User: The target is an RNA polymerase sigma-70 region 4 domain-containing protein from Eubacteriales.

Target sequence: MKRSTIKKAMENLRAARTQVDSIERSIQNIHSGYAKDSVKASSPNFPYTEHTVVVEGYTEGEHQRALADLEIKREHWMHQVRIAERVLNRVEPEMQDILRRYYENGQTMEEIGEALGYTKGRISQKIKVFFSESKD

Starting minibinder: DIDELYLIILIQLLKIYKKKAKKYKKNKKDDDDADEILNDYIGFIETLQKGREKGQDPKDVVKKRQEKAKDDPAFQKMFQEISKESPLFKKLAQ

The predicted pose of the binder on its target:
């Protein structure tokens, strides 16, 4: 596995999880027929109960197209998540905690340092050394 | 319709990818080799999706990628596996 792929997957981990969750919700709304009775103009920021109203109004081709587009996007982000999780599961517990706090949970290095008893600079150094050592 | 052809192929490729990923997890082939094989599948799916977004002929997209990877045994094996599972893809690649 390429080192640049690992670093990119870790950097994208939180965004990838958010995208997977959003996409899975959109797929679920298409399947549920949950928005059948909704006839309003759609808003992209809603949970898409109204957007999935057309699930029962979709032609089969339109339904398949919507699902395929979402499934392709989901697998792209899921692949990034799988790479990051594999890396995380192979590292020692302290480093895993730091990486999850920083890349998955969006904590600042300062917040991580306060929680774990390190300075912000020490946390930064540990992360930099980690990616340097994975370069083999 | 070119777009419909892309969608049918992409759905079939996704199905093949998911089956392979499940098999690797079950057999504990969850190592760097398994990741590279799955990454090749995702990369090929994305190549086709980009061609679809650009309105390119799927035959041309497949042939270009196949020629680019002619000296890549892993890609050729993946290509053969896809052709075996998808008669439509096999026809497209001719």

Reply: All structures and changes in binding described here are computed, not measured.

User: What happens with p.Ile8Lys, p.Asp31Gln and p.Ile45Met in the binder?

Reply: Ile8, in the first helix, has no stable target contact. In the second helix, Asp31 grazes the target's Arg86 and Arg90, and Ile45 its Ile72. Predicted affinity increases, making this the parent sequence. Gln31 hydrogen-bonds to Arg86 and Met45 settles against Ile72, while Lys8 makes no lasting contact. The longer side chains probably reach better, though their contributions cannot be separated.

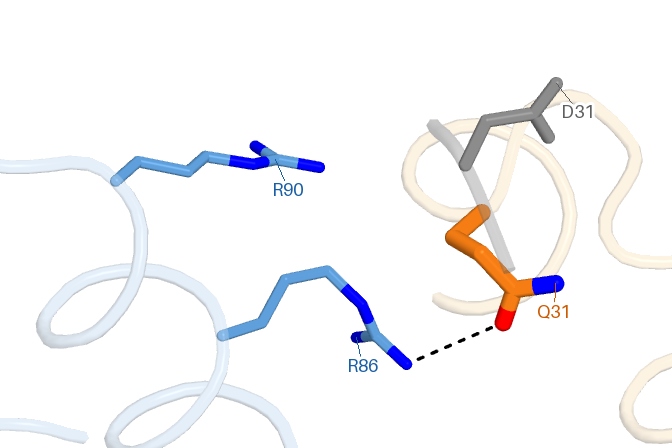
The site of p.Asp31Gln with target Arg86 and Arg90, showing the old side chain in gray, the new in orange and target residues in blue. Dashes in these pictures mark polar contacts in a single prediction; some don't hold up in repeat predictions, and the text doesn't count them.

User: What about p.Lys18Arg?

Reply: Lys18, in the first helix, forms a salt bridge with target Glu71, close to the target's similarly charged Arg74. The substitution is predicted to be strongly deleterious and is dropped. No reliable binding arrangement emerges, so contacts cannot explain why such a conservative change costs so much here.

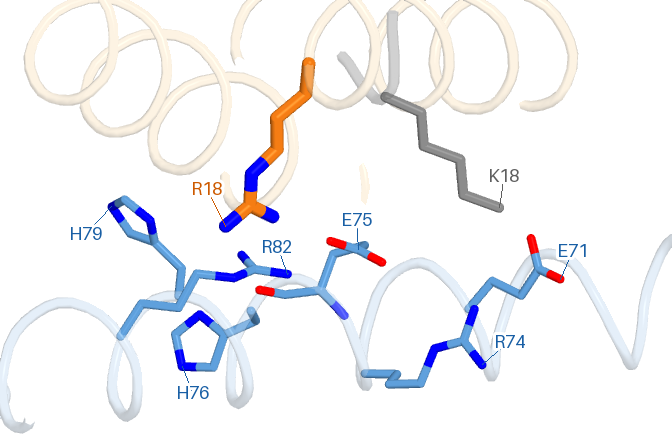
The p.Lys18Arg variant overlaid on the earlier pose, with target Glu71, Arg74 and Glu75 among the residues drawn.

User: And p.Asp32Glu, p.Ile42Gln and p.Met45Phe together?

Reply: All lie in the second helix. Asp32 touches target Met1 and pairs with Arg90, Ile42 rests on the target's His76 and His79, and Met45 on its Ile72. The modelled interaction gets weaker, so the parent sequence stays. Glu32 keeps the salt bridge but leaves Met1, Gln42 retains only His79, and Phe45 loses its hold. Reduced packing is a plausible cause.

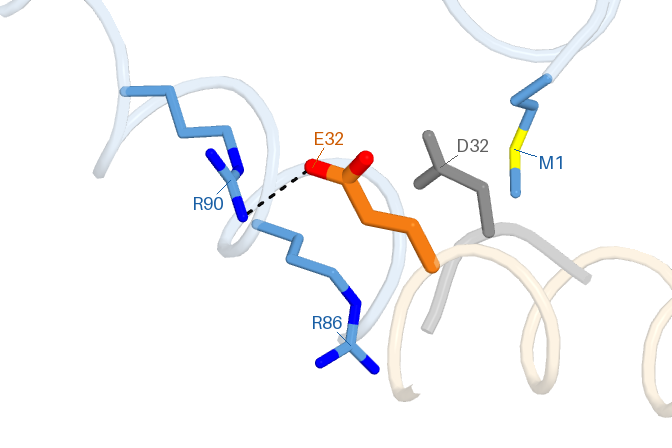
The site of p.Asp32Glu with target Met1, Arg86 and Arg90.

User: How does p.Asp32Ile fare alone?

Reply: It replaces that same aspartate beside target Met1 and Arg90. Predicted affinity decreases sharply, and the variant is discarded. Its placement is too uncertain to assign contacts, but isoleucine can neither pair with nor hydrogen-bond to arginine, which may explain the loss.

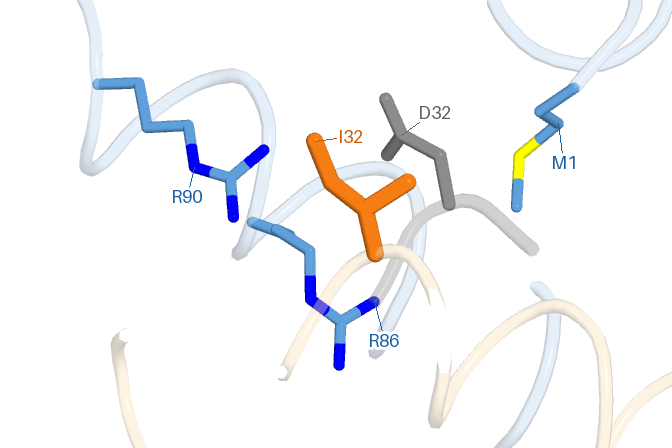
The site of p.Asp32Ile with target Met1, Arg86 and Arg90.

User: What do p.Glu46Leu and p.Gln49Met do?

Reply: Further along the second helix, Glu46 hydrogen-bonds to target His76, while Gln49 only brushes the target's Asp69 and Ile72. The pair is superior by the score and joins the parent sequence. Leu46 lies against His76 without the hydrogen bond, and Met49 contacts Asp69, Ile72 and Lys73. This patch seems to reward nonpolar packing, since even charged target residues offer hydrocarbon surface.

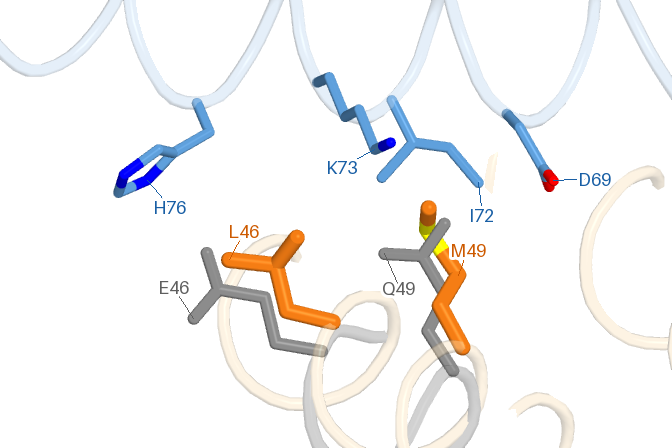
The sites of p.Glu46Leu and p.Gln49Met with target Asp69, Ile72, Lys73 and His76.

User: What about p.Ile42Leu?

Reply: Ile42 sits against the target's His76 and His79. The substitution is predicted to be beneficial and is kept. Leu42 adds target Glu75 to those contacts. Elsewhere, binder Asn39 engages target Gln80 and Ile83, and binder Asp72 pairs with target Lys2. Leucine branches farther from the backbone than isoleucine, which may let the helix seat better.

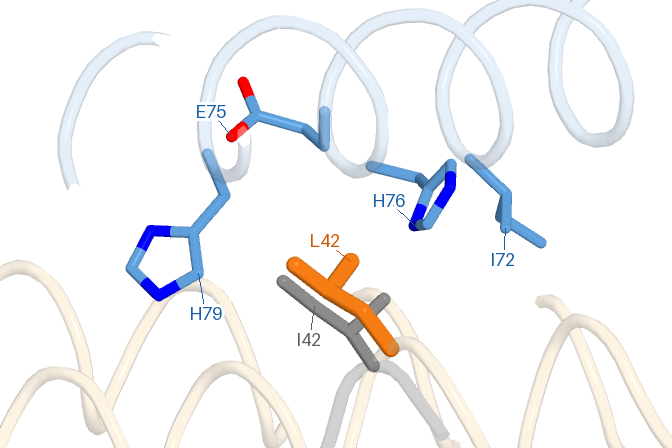
The site of p.Ile42Leu with target Ile72, Glu75, His76 and His79.

User: And p.Leu10Pro with p.Asp35Gln?

Reply: Leu10, in the first helix, leans on target Ile72. Asp35, in the second, touches the target's Met1, His79 and Ile83 and forms a salt bridge with its Arg86. The modelled interaction gets much weaker, and neither is retained. Pro10 makes no stable contact, and Gln35 holds only His79. Proline probably disturbs the helix, while glutamine removes a charge pair; either could be responsible.

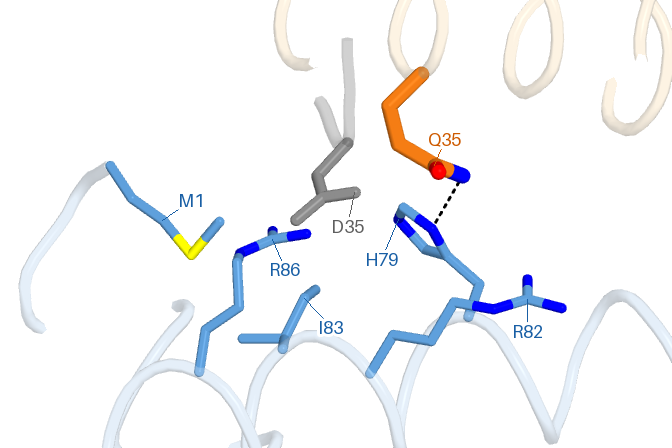
The site of p.Asp35Gln with target Met1, His79, Arg82, Ile83 and Arg86.

User: Does p.Tyr24Leu matter?

Reply: Tyr24, in the first helix, has no lasting contact with the target. The substitution is predicted to be neutral and is not adopted. Leu24 makes no stable contact either, consistent with a position outside the interface.

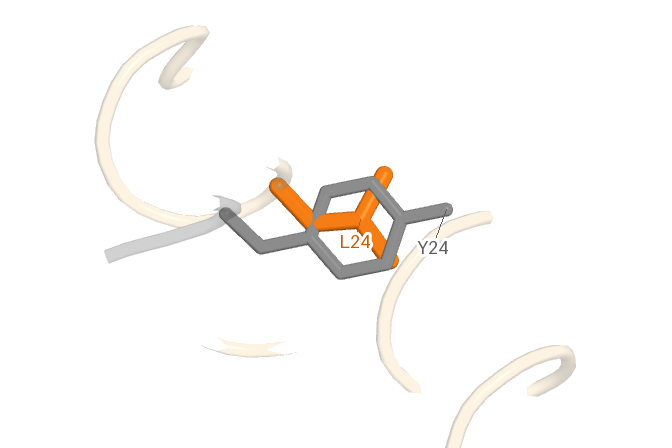
The site of p.Tyr24Leu, with no target residue near enough to show.

User: What about p.Asp72Glu?

Reply: The binder's Asp72 sits in a loop and pairs with target Lys2. Predicted affinity is essentially unchanged, so the parent sequence stands. Glu72 loses the salt bridge, suggesting that this pairing contributes little.

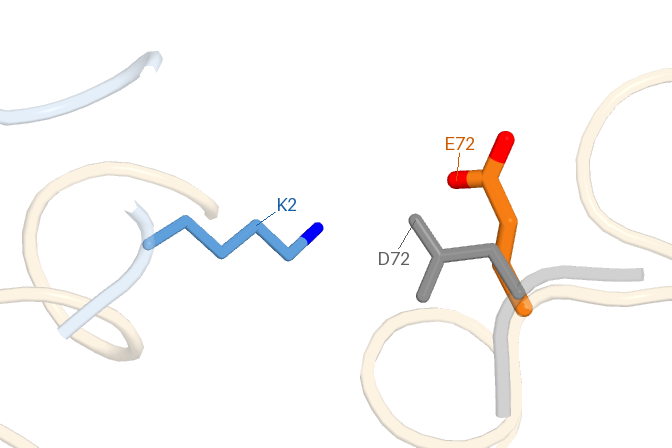
The site of p.Asp72Glu with target Lys2.

User: How about p.Glu4Arg with p.Glu36Arg?

Reply: Glu4, early in the first helix, just reaches target Arg65. Glu36, in the second, lies against the target's Lys2 and Thr5, hydrogen-bonding to Thr5 and the Lys2 backbone. The pair is far inferior by the score and is set aside. Neither arginine finds a stable partner. Both put positive charge near positive target residues, so repulsion is plausible.

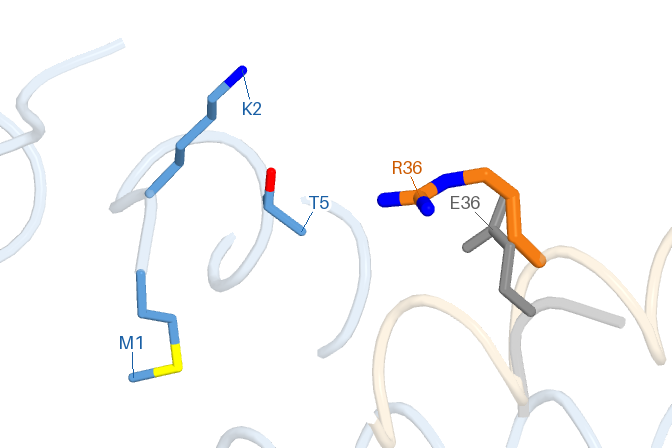
The site of p.Glu36Arg with target Met1, Lys2 and Thr5.

User: And p.Glu36Val with p.Leu38Tyr?

Reply: Glu36 holds the target's Lys2 and Thr5, while nearby Leu38 rests on its His79. Predicted affinity decreases steeply, and both are dropped. The model gives no dependable complex. Valine cannot make glutamate's side-chain hydrogen bonds, and tyrosine may crowd His79, but these explanations are tentative.

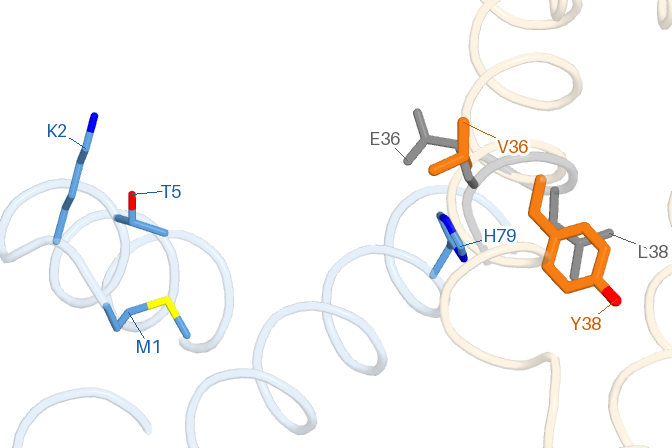
The sites of p.Glu36Val and p.Leu38Tyr with target Met1, Lys2, Thr5 and His79.

User: What does p.Glu36Arg do by itself?

Reply: Only the glutamate facing target Lys2 and Thr5 changes. This is predicted to be strongly deleterious, leaving the parent sequence in place. Arg36 has no stable contact, and binder Asn39 loses its hydrogen bond to target Gln80. This substitution alone suffices for a large predicted loss, probably because the target's N-terminus suits a negatively charged hydrogen-bond acceptor.

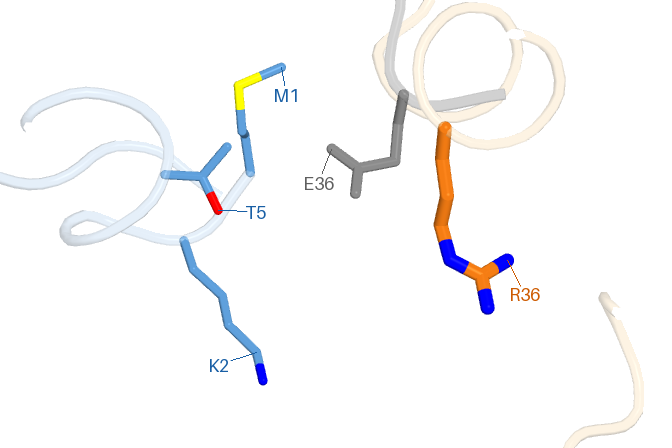
The single substitution p.Glu36Arg with target Met1, Lys2 and Thr5.

User: What about p.Glu36Ala, p.Met45Glu and p.Glu53Ala?

Reply: Glu36 binds target Lys2 and Thr5, Met45 covers target Ile72, and Glu53, later in the same helix, has no regular partner. The modelled interaction gets far weaker, so none is kept. No trustworthy arrangement is found. Removing the hydrogen bonds at 36 and putting a charge against Ile72 could both hurt.

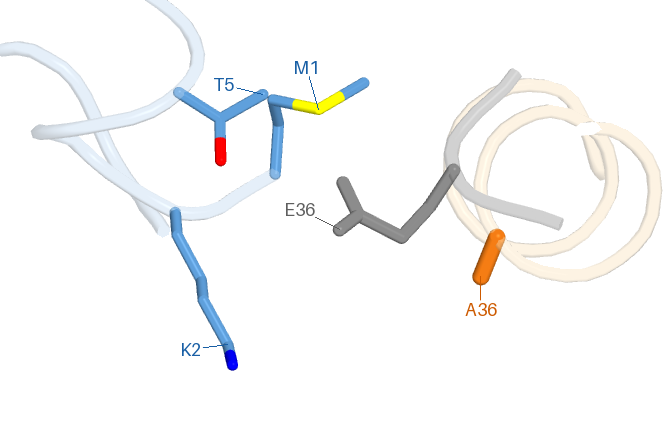
The site of p.Glu36Ala with target Met1, Lys2 and Thr5.

User: And p.Asp32Tyr, p.Glu36Asp and p.Leu42Thr?

Reply: On the target, Asp32 contacts Met1 and Arg90, Glu36 contacts Lys2 and Thr5, and Leu42 spans Glu75, His76 and His79. The combination is inferior by the score and is not carried forward. Tyr32 hydrogen-bonds to Arg86 and Arg90, Asp36 switches to Arg86, and Thr42 hydrogen-bonds to His76 but leaves His79. The new polar contacts apparently fail to offset the lost packing and N-terminal grip.

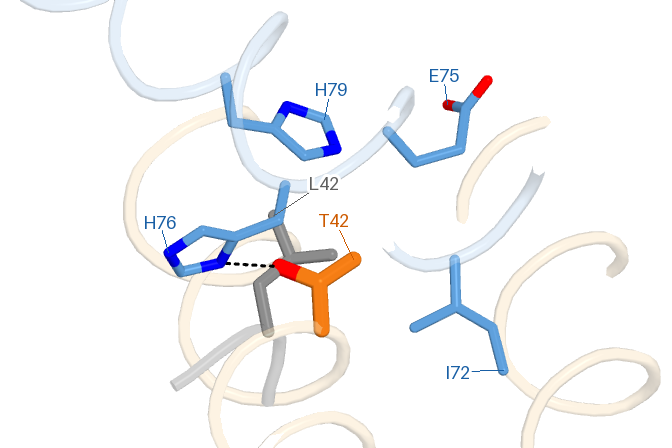
The site of p.Leu42Thr with target Ile72, Glu75, His76 and His79.

User: What happens with p.Lys18Arg now, alongside p.Asn27Glu?

Reply: Lys18 pairs with target Glu71, and Asn27, in a loop, has no stable contact. Predicted affinity barely moves, and the parent sequence is retained. Arg18 pairs with both Glu71 and Glu75, while binder Tyr17 loses its hydrogen bond to target Glu75, perhaps an even trade. Glu27 remains unengaged. Arginine's earlier penalty therefore seems to depend on the surrounding sequence.

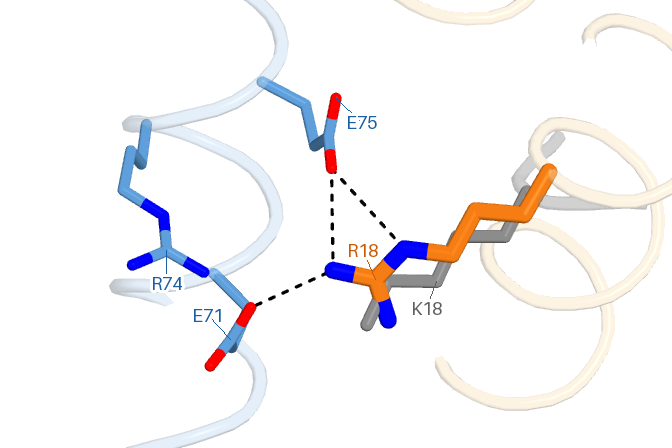
The site of p.Lys18Arg with target Glu71, Arg74 and Glu75.

User: How about p.Leu7Asn and p.Lys25Arg?

Reply: Both are in the first helix, where Leu7 touches target Arg65 and Lys25 has no persistent partner. The modelled interaction gets stronger, giving a new parent sequence. Asn7 still touches Arg65. Arg25 hydrogen-bonds to target His79 and lies against target Arg82 despite their like charges. Binder Asp35 and Glu36 also gain salt bridges, with target Arg82 and Lys2 respectively. These additions may explain the gain, though neither substitution is tested alone.

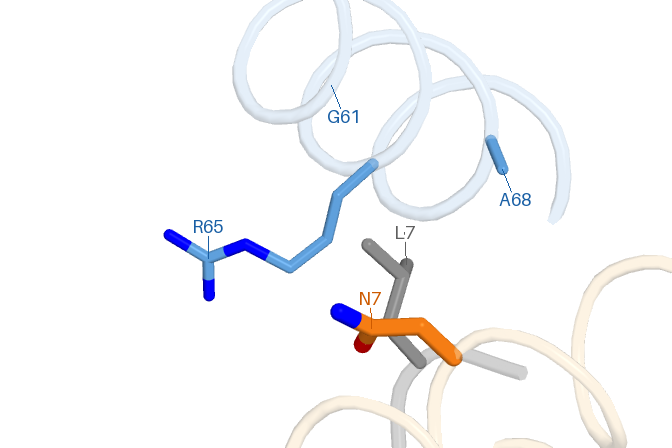
The site of p.Leu7Asn with target Gly61, Arg65 and Ala68.

User: And p.Ile11Ser with p.Glu36Asp?

Reply: Ile11, in the first helix, rests on target Gln64, while Glu36 has its salt bridge and hydrogen bonds at target Lys2 and Thr5. Predicted affinity decreases, and the pair is dropped. Ser11 loses contact. Asp36 touches target Met1 and keeps the Lys2 backbone bond, but gives up Thr5 and the salt bridge. Both replacements may simply be too short.

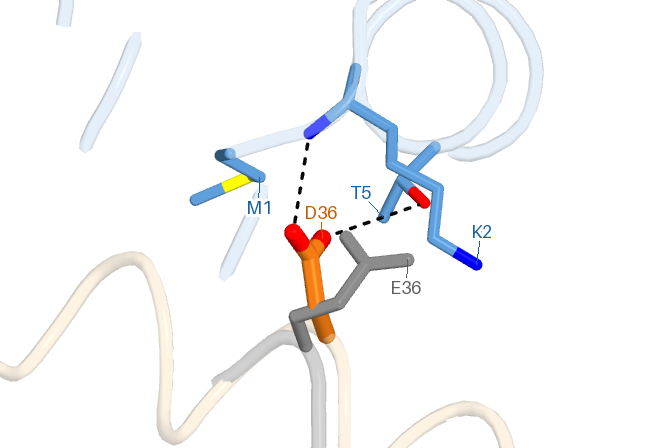
The site of p.Glu36Asp with target Met1, Lys2 and Thr5.

User: Which design comes out best?

Reply: The parent sequence from the step introducing Asn7 and Arg25, which also carries Lys8, Gln31, Leu42, Met45, Leu46 and Met49. It is far superior to the start by the score, and its interface is predicted with confidence.

Final sequence: DIDELYNKILIQLLKIYKKKAKKYRKNKKDQDDADEILNDYLGFMLTLMKGREKGQDPKDVVKKRQEKAKDDPAFQKMFQEISKESPLFKKLAQ

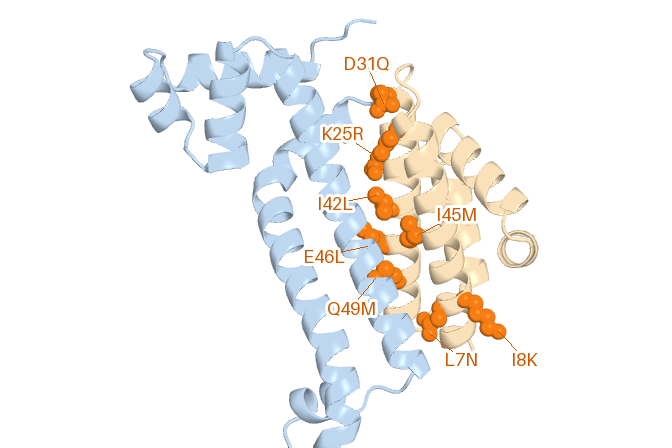
The final complex, with the target in pale blue, the binder in pale orange and side chains that differ from the start as orange spheres.

User: What does this target want from a binder?

Reply: The predictions favor two helices offering nonpolar packing beside an acidic patch. Binder Leu10, Leu14, Met45 and Met49 gather around target Ile72, while Leu38, Leu42 and Leu46 cover the target's His76 and His79. Leucine and methionine suit this surface, with the clearest evidence for leucine at 42.

Binder Asp32 and Asp35 meet the target's Met1 and its Arg82, Arg86 and Arg90 cluster. Position 36 favors glutamate, apparently for both its charge and its reach to target Lys2 and Thr5; every variant replacing it is predicted to bind more weakly, although only arginine is tested alone. Around the edges, binder Lys18 pairs with target Glu71, and Arg25 and Asn39 supply hydrogen bonds, while positions 24 and 72 appear tolerant.

The predictions most clearly disfavor isoleucine at 32 and arginine at 36. Combined substitutions also caution against neutralizing Asp35, placing proline in the first helix, and putting polar residues at 42 or 45 or a bulky aromatic at 38 or 45.